Nanobody edits against an HPt domain from Limnothrix rosea

An arginine on a helical face of the target, met by a pair of nanobody carboxylates, was the most distinctive residue of this site. The target was the HPt domain-containing protein of [Limnothrix rosea] IAM M-220, possibly one domain of it. All structures and binding effects described here came from computation rather than measurement.

Target sequence: MNLVDFEKLDKLCGGDDKFCQEVFTTFVKVIPTYFNCLQMSLLEENSEDVLVISCQLRASAKRCCVDEVVKQCLILEKQIEANDLKGARETLERIREVLRRIQDEYPPNVSFLLS

Starting nanobody: QVQLVESGGGLVQVGGSLRLSCVVSGSRYPYGIIGWYRQAPGKRREMVADIELFPISFYAGSVKGRFTISRDNAKKTSYLQMNNVKPEDTGVYYCRLDGDGGYWGQGTQVTVSS

Predicted structure:
Amino acid sequence: MNLVDFEKLDKLCGGDDKFCQEVFTTFVKVIPTYFNCLQMSLLEENSEDVLVISCQLRASAKRCCVDEVVKQCLILEKQIEANDLKGARETLERIREVLRRIQDEYPPNVSFLLS
Amino acid sequence: QVQLVESGGGLVQVGGSLRLSCVVSGSRYPYGIIGWYRQAPGKRREMVADIELFPISFYAGSVKGRFTISRDNAKKTSYLQMNNVKPEDTGVYYCRLDGDGGYWGQGTQVTVSS
């Protein structure tokens, strides 16, 4: 199963390939910023900031049709709301792994949709 | 709950400028993607611009270079600066906050006249 549902992404962009490339490429570029903010918030046990940053990442991933990131962010948010910090740390590591695979497969300086 | 209220619409001459505002109220703002959409009579609602928490913004091709989206998280407000407006910019402009199912404002009318 591919990490990115490009068929769904193309439909959501209304067939505007240039826009789709811009949105997805930008998402890949900002992955380190989203993850670093999320990681720091969890290390500080700032539950409110974890929820805020996770919600932002989830919205961006949903637009880019990266369903696994959306799923993991939802799990993380529920764990934080339940004060399950051990589970949250494990979920954060899964998020890191998925984001790293995305960066490796889709470097931001390479076109992915029109090839 | 979450409410989005657009303002700043009205009549503007071709080549003129207009600034739209979207104020978000409720328990969970300003966190998400804030977007501006428009709908001309007889047409489908289309994306104009949106902006993420980090000031990363995207524009429809038809408005690039003329419109600028911004957000002020302290004021829980998004702005759409419309410059060099054209007749095809006429329509109802809607603010959206992305979430599960999304939240929409009621819209503000923009009419471009010669």

Numbering is sequential along each chain, and edits always refer to the nanobody. At the outset, that arginine, Arg63, formed salt bridges with Asp50 and Glu52 of CDR2. Hydrophobic CDR2 side chains covered the neighbouring helices, while CDR1 and CDR3 reached the target's Val52 and Arg58, respectively. This design served as the current lead until a candidate improved on it.

1. With F54I, I56V and F58L, predicted binding came out weaker than for the current lead. In CDR2, Phe54 had rested on the target's Thr33, Tyr34 and Cys37, Ile56 on Thr26 and Val30, and Phe58 on Phe19, Glu22, Val23, Thr26 and Arg63. The candidate could not be placed reliably. All the replacements were smaller, so lost hydrophobic coverage was a plausible cause.

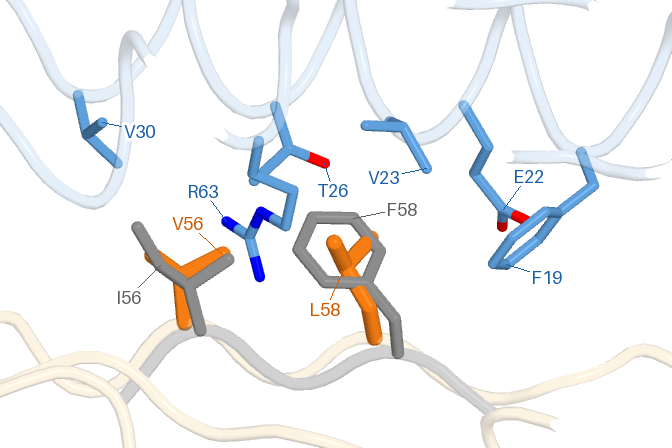
F58L and I56V near the target's Phe19, Val23, Thr26 and Val30, with old side chains gray, new ones orange and target residues blue. Here and below, any dashes link polar atoms that lie close in one sampled model; a bond that most other predictions lack is treated as absent in the text.

2. The candidate with Y31N, L53R and S57Y was predicted to bind far more loosely. The nanobody's Tyr31 had lain against target Val52 and its Leu53 against target Gln56, while its Ser57 had no regular partner. No dependable pose emerged. Putting polar and charged groups in place of packing side chains may have been costly, though no edit was isolated.

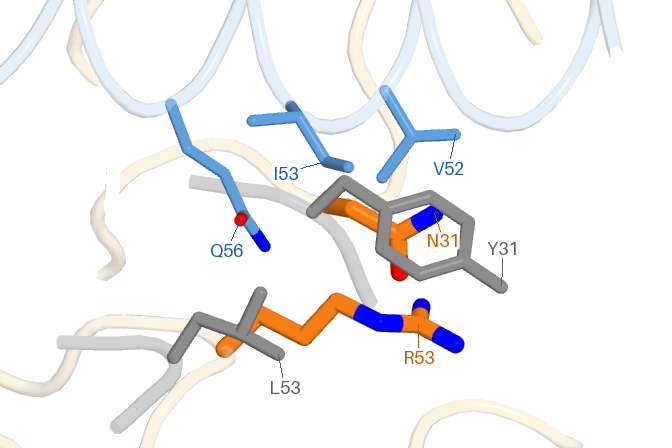
L53R and Y31N with the target's Val52, Ile53 and Gln56.

3. In the E52D, S57R mutant, modelled binding was diminished, and the pose was uncertain. Glu52 of CDR2 had hydrogen-bonded to the target's Tyr34 and Ser60 besides pairing with Arg63. Aspartate keeps the charge but is a methylene shorter, so it perhaps could not span those partners. The added arginine could also have contributed.

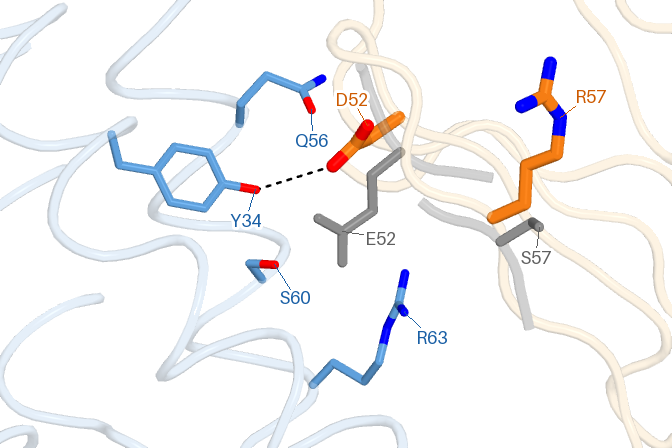
E52D and S57R with the target's Tyr34, Gln56, Ser60 and Arg63.

4. Once Y31V and E52N were made, the predicted interaction was severely undermined. The model settled on no convincing arrangement. Asparagine has neither the reach nor the charge that the nanobody's Glu52 had offered target Arg63, and valine offers less surface than the tyrosine that had covered target Val52. Either loss could have mattered.

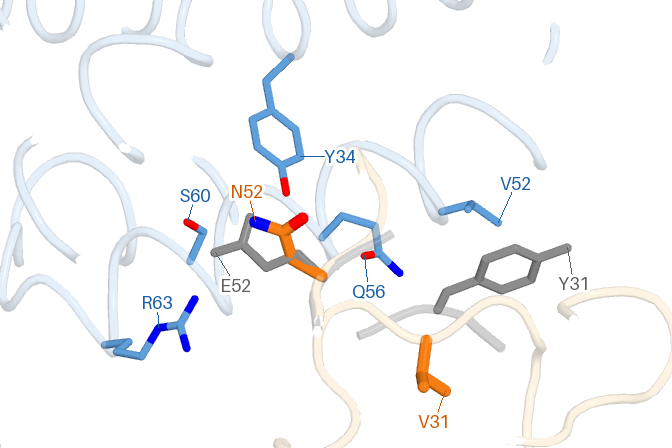
E52N and Y31V, laid onto the earlier design's pose, near the target's Tyr34, Val52, Ser60 and Arg63.

5. It seemed that Y31W, I33V and I56L left predicted affinity lower. The nanobody's Tyr31 had touched target Val52, its Ile33 target Ala59 and Arg63, and its Ile56 target Thr26 and Val30. These conservative swaps gave no trustworthy complex, which hinted that shape mattered as well as hydrophobicity. The starting design remained the current lead.

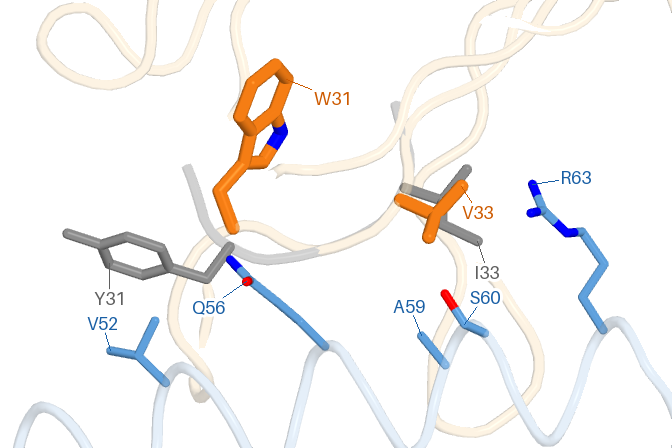
I33V and Y31W near the target's Val52, Ala59 and Arg63.

6. With Y29F, L53M and G99L, computed binding came out stronger. Where leucine had met only target Gln56, Met53 of CDR2 also packed against target Tyr34 and Ile53 and made a backbone hydrogen bond to Gln56. In CDR3, Leu99 reached target Cys55, which glycine had not, while nanobody position 29 stayed out of steady contact. CDR1 gained too: Pro30 made a backbone hydrogen bond to target Gln56, and Tyr31 spread onto target Leu51 and Cys55. The flexible methionine and added leucine probably filled out the interface, although the credit could not be divided. All three edits were carried forward.

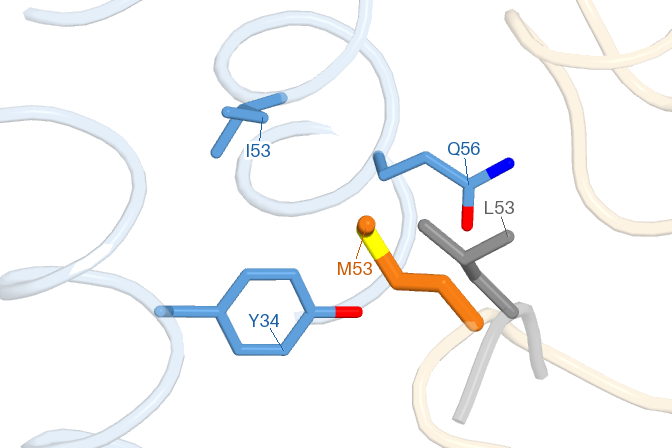
L53M with the target's Tyr34, Ile53 and Gln56.

7. The candidate carrying P30W, Y31M and F54L was likely a looser binder than the new lead, by prediction. The nanobody's Trp30 lost proline's contacts with target Val52 and Gln56, its Met31 no longer reached target Leu51, and its Leu54 kept target Tyr34 but gave up Thr33 and Cys37. Backbone hydrogen bonds from the nanobody's Gly32 and Met53 to target Gln56 also vanished, as did Met53's packing on target Tyr34. Both loops appeared to sit less snugly.

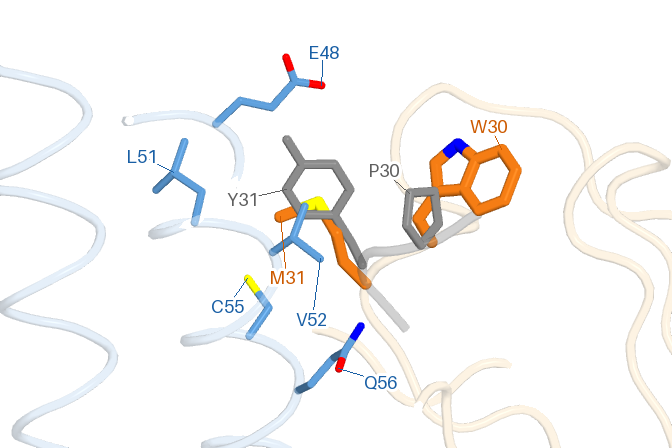
Y31M and P30W near the target's Leu51, Val52, Cys55 and Gln56.

8. For the P30G, G102A mutant, predicted binding fell. Gly30 in CDR1 retained the backbone hydrogen bond to target Gln56 but had no side chain to lay on target Val52, and the nanobody's Met53 slipped off target Tyr34. Position 102 in CDR3 had no steady partner either way. Lost packing and a floppier CDR1 were reasonable suspects.

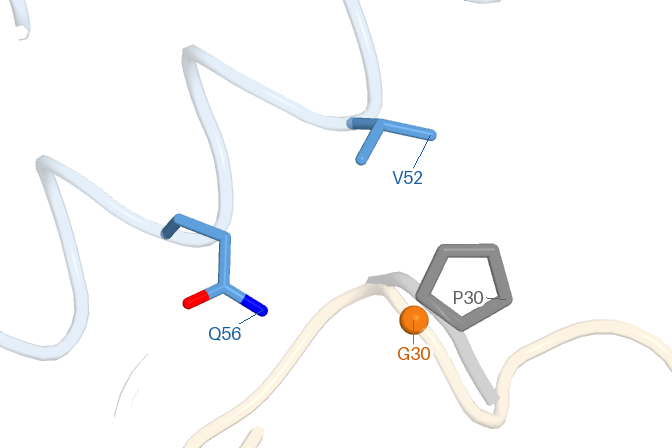
P30G with the target's Val52 and Gln56.

9. Once D50L, F54L and L99V were introduced, the modelled interaction was greatly weakened, with no reliable pose. Leucine could not replace the salt bridge from the nanobody's Asp50 to target Arg63. The other edits shrank the side chains covering the target's Thr33, Tyr34, Cys37 and Cys55, so the damage may have been cumulative.

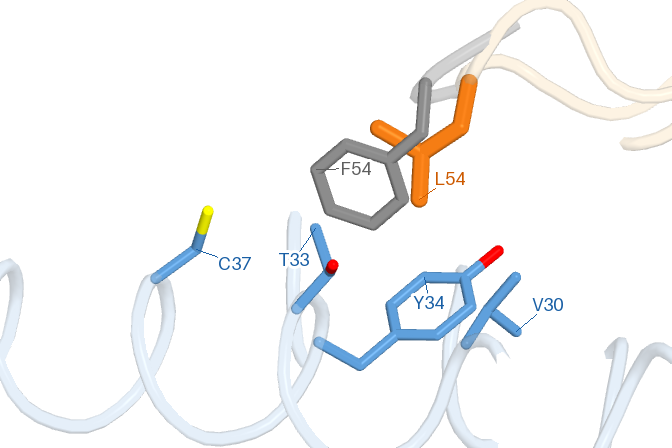
F54L with the target's Val30, Thr33, Tyr34 and Cys37.

10. G32E, D50S and L99R appeared to leave computed affinity far lower, and the complex was poorly defined. The nanobody's Gly32 had bonded through its backbone to target Gln56, its Asp50 had paired with target Arg63, and its Leu99 had covered target Cys55. The edits put a charged side chain at a close backbone approach, removed a carboxylate and charged a nonpolar contact, any of which might have hurt.

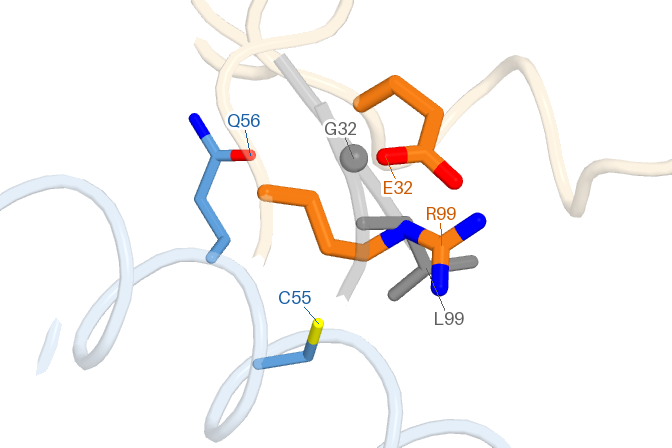
L99R and G32E with the target's Cys55 and Gln56.

11. With P55D alone, predicted binding came out stronger. Neither proline nor aspartate at this CDR2 position touched the target consistently, so the contacts did not explain the gain. A change in the loop's preferred conformation was one possibility. The edit joined the current lead.

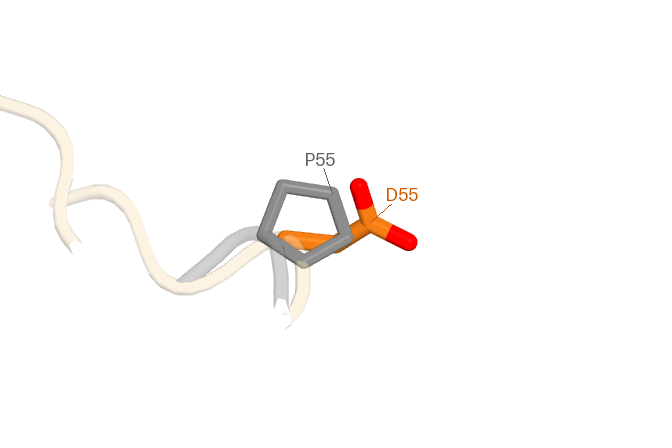
P55D, with no target residue close enough to be drawn.

12. The R28I, P30K candidate was predicted to bind more tightly. Lys30 in CDR1 kept proline's packing on target Val52 and its backbone hydrogen bond to Gln56, and added a salt bridge to target Glu48. Lysine suits such a spot, with methylenes for the valine and an amine for the acid beyond. Nanobody position 28 had no steady contact before or after, so the salt bridge was the likelier explanation, though it was not tested separately. Both edits were kept.

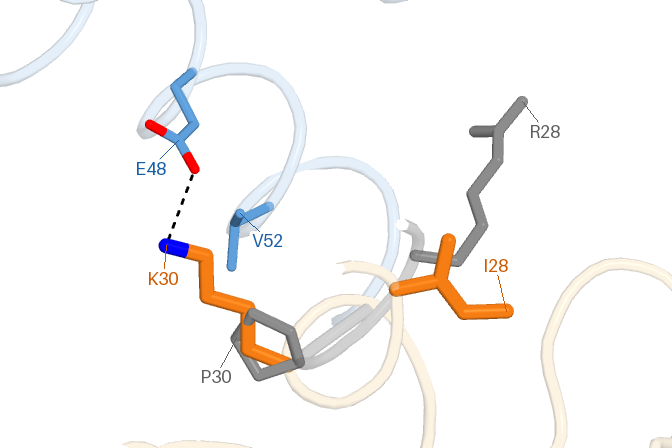
P30K and R28I with the target's Glu48 and Val52.

13. In the G32N mutant, computed binding was sharply diminished, and no credible pose remained. This lone edit replaced the CDR1 glycine whose backbone had hydrogen-bonded to target Gln56. There may have been no room for a side chain, or the loop may have needed a conformation that favors glycine. Either reading also fitted the earlier candidate containing G32E.

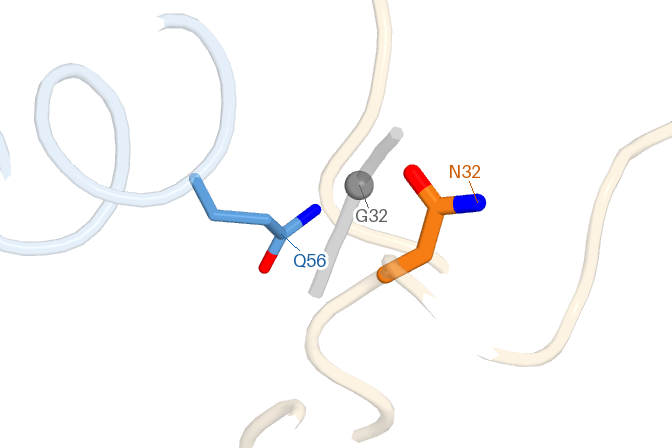
G32N with the target's Gln56.

14. Once Y31W and L99I were made, the predicted interaction was weakened. Trp31 in CDR1 covered the target's Leu51, Val52 and Cys55 just as tyrosine had. In CDR3, however, Ile99 lost target Cys55, and Asp100 lost its salt bridge to target Arg58. That pointed toward isoleucine, whose branching near the backbone may have shifted the loop, without clearing tryptophan.

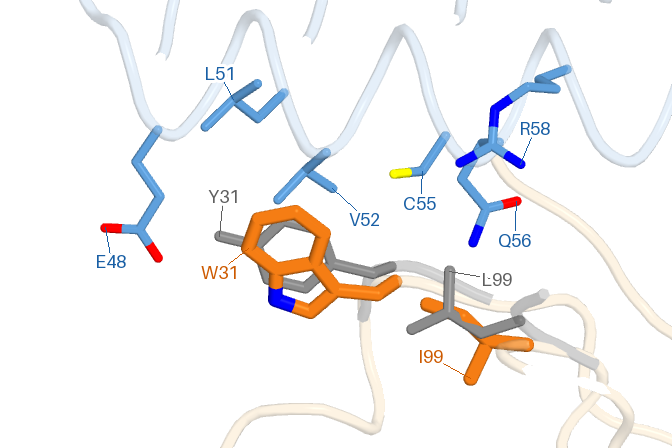
Y31W and L99I near the target's Leu51, Val52, Cys55 and Arg58.

15. It seemed that Y59A left predicted affinity about where it was. Tyr59 of CDR2 had only grazed target Phe19, and alanine did the same, so the ring apparently contributed little. The current lead kept its tyrosine.

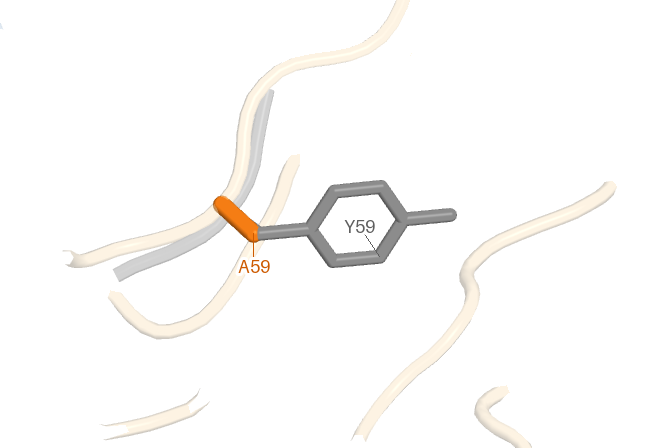
Y59A, with no target residue near enough to be shown.

16. With K30R, Y31R and F58N, modelled binding came out weaker. In CDR1, Arg30 moved its salt bridge from target Glu48 to Asp49, Arg31 picked up Glu48, and both kept their packing. The nanobody's Ile33 also gained target Ser60. But Asn58 in CDR2 held only target Val23, abandoning Phe19, Glu22, Thr26 and Arg63. Losing that broad aromatic contact probably outweighed the added charge pairing.

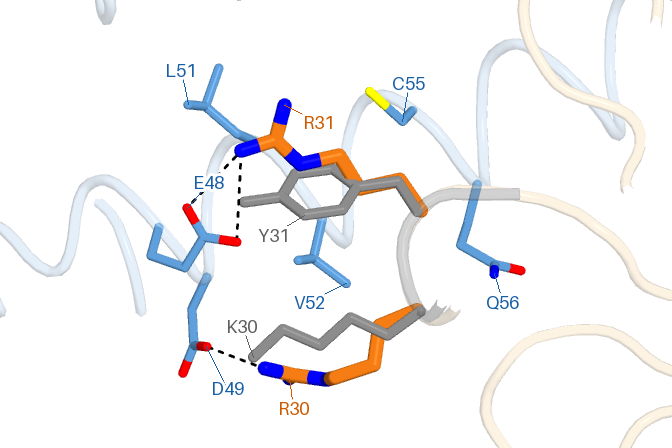
Y31R and K30R near the target's Glu48, Asp49, Leu51 and Val52.

17. The E52T, Y59F candidate was predicted to be a much looser binder and could not be positioned with confidence. Threonine is short and neutral, ill suited to replace the nanobody's Glu52 among target Tyr34, Ser60 and Arg63. Because nanobody position 59 merely brushed target Phe19 and had tolerated alanine, E52T was the more probable cause.

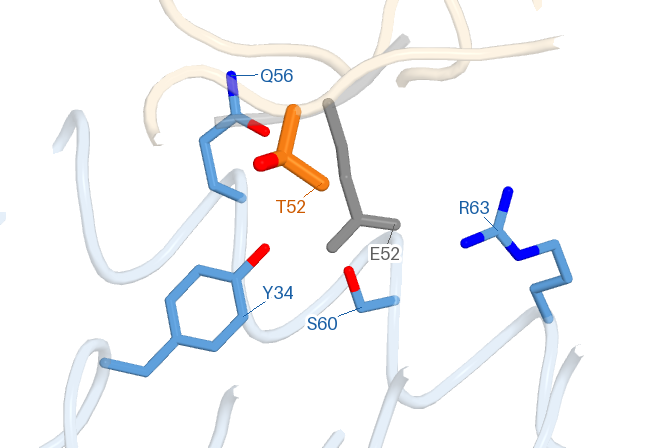
E52T with the target's Tyr34, Gln56, Ser60 and Arg63.

18. For the I33V, E52D, Y59F mutant, predicted binding was greatly diminished, again without a secure pose. Valine trimmed the CDR1 side chain resting on target Ala59, and aspartate shortened the reach toward target Tyr34, Ser60 and Arg63. Every candidate that replaced the nanobody's Glu52 had fared worse, suggesting that both length and charge mattered, although each carried other edits.

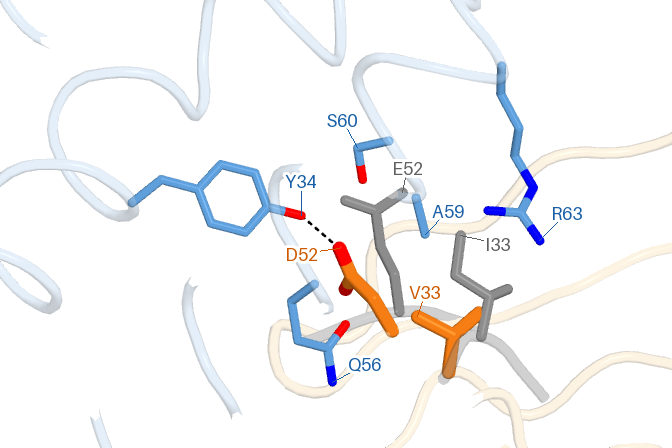
E52D and I33V near the target's Tyr34, Ala59, Ser60 and Arg63.

The best design overall was candidate 12, carrying R28I, Y29F, P30K, L53M, P55D and G99L. It was predicted to bind far better than the start, with a confidently modelled interface.

Final nanobody: QVQLVESGGGLVQVGGSLRLSCVVSGSIFKYGIIGWYRQAPGKRREMVADIEMFDISFYAGSVKGRFTISRDNAKKTSYLQMNNVKPEDTGVYYCRLDLDGGYWGQGTQVTVSS

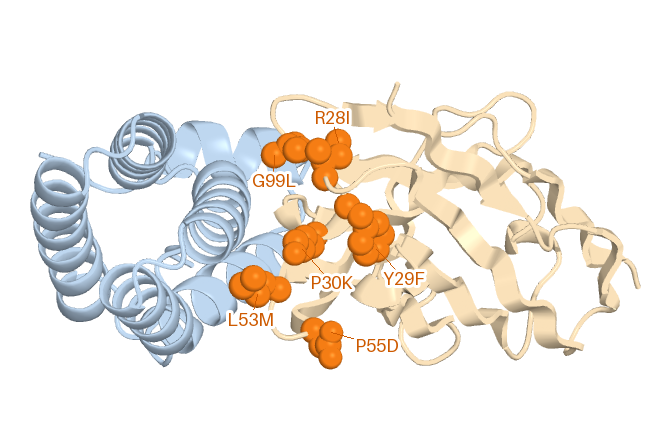
The whole final complex, with the target pale blue, the nanobody pale orange and side chains that differ from the start as orange spheres.

Taken together, the predictions favored an acidic centre in CDR2, with Asp50 and Glu52 facing target Arg63 and the glutamate also reaching target Tyr34 and Ser60. Around it they favored large hydrophobic side chains on the nanobody: Met53 against target Tyr34, Ile53 and Gln56, Phe54 over target Thr33, Tyr34 and Cys37, and Phe58 across the patch from target Phe19 to Thr26. The nanobody's Ile33, Met47 and Ile56 added packing on target Ala59, Phe19 and Val30, respectively.

In CDR1, the preferred arrangement was Lys30 toward target Glu48, Tyr31 over target Leu51, Val52 and Cys55, and Gly32 with its backbone bonded to target Gln56. In CDR3 it was Leu99 on target Cys55 and Asp100 paired with target Arg58, while framework Lys64 paired with target Glu22. Nanobody Asp55 helped without a steady contact, and the ring at position 59 appeared dispensable.

The clearest thing to avoid was replacing the nanobody's Gly32. On the evidence of combined edits, the predictions also disfavored shortening or neutralizing its central acids, shrinking its phenylalanines at 54 and 58, and putting a β-branched or charged residue at its position 99.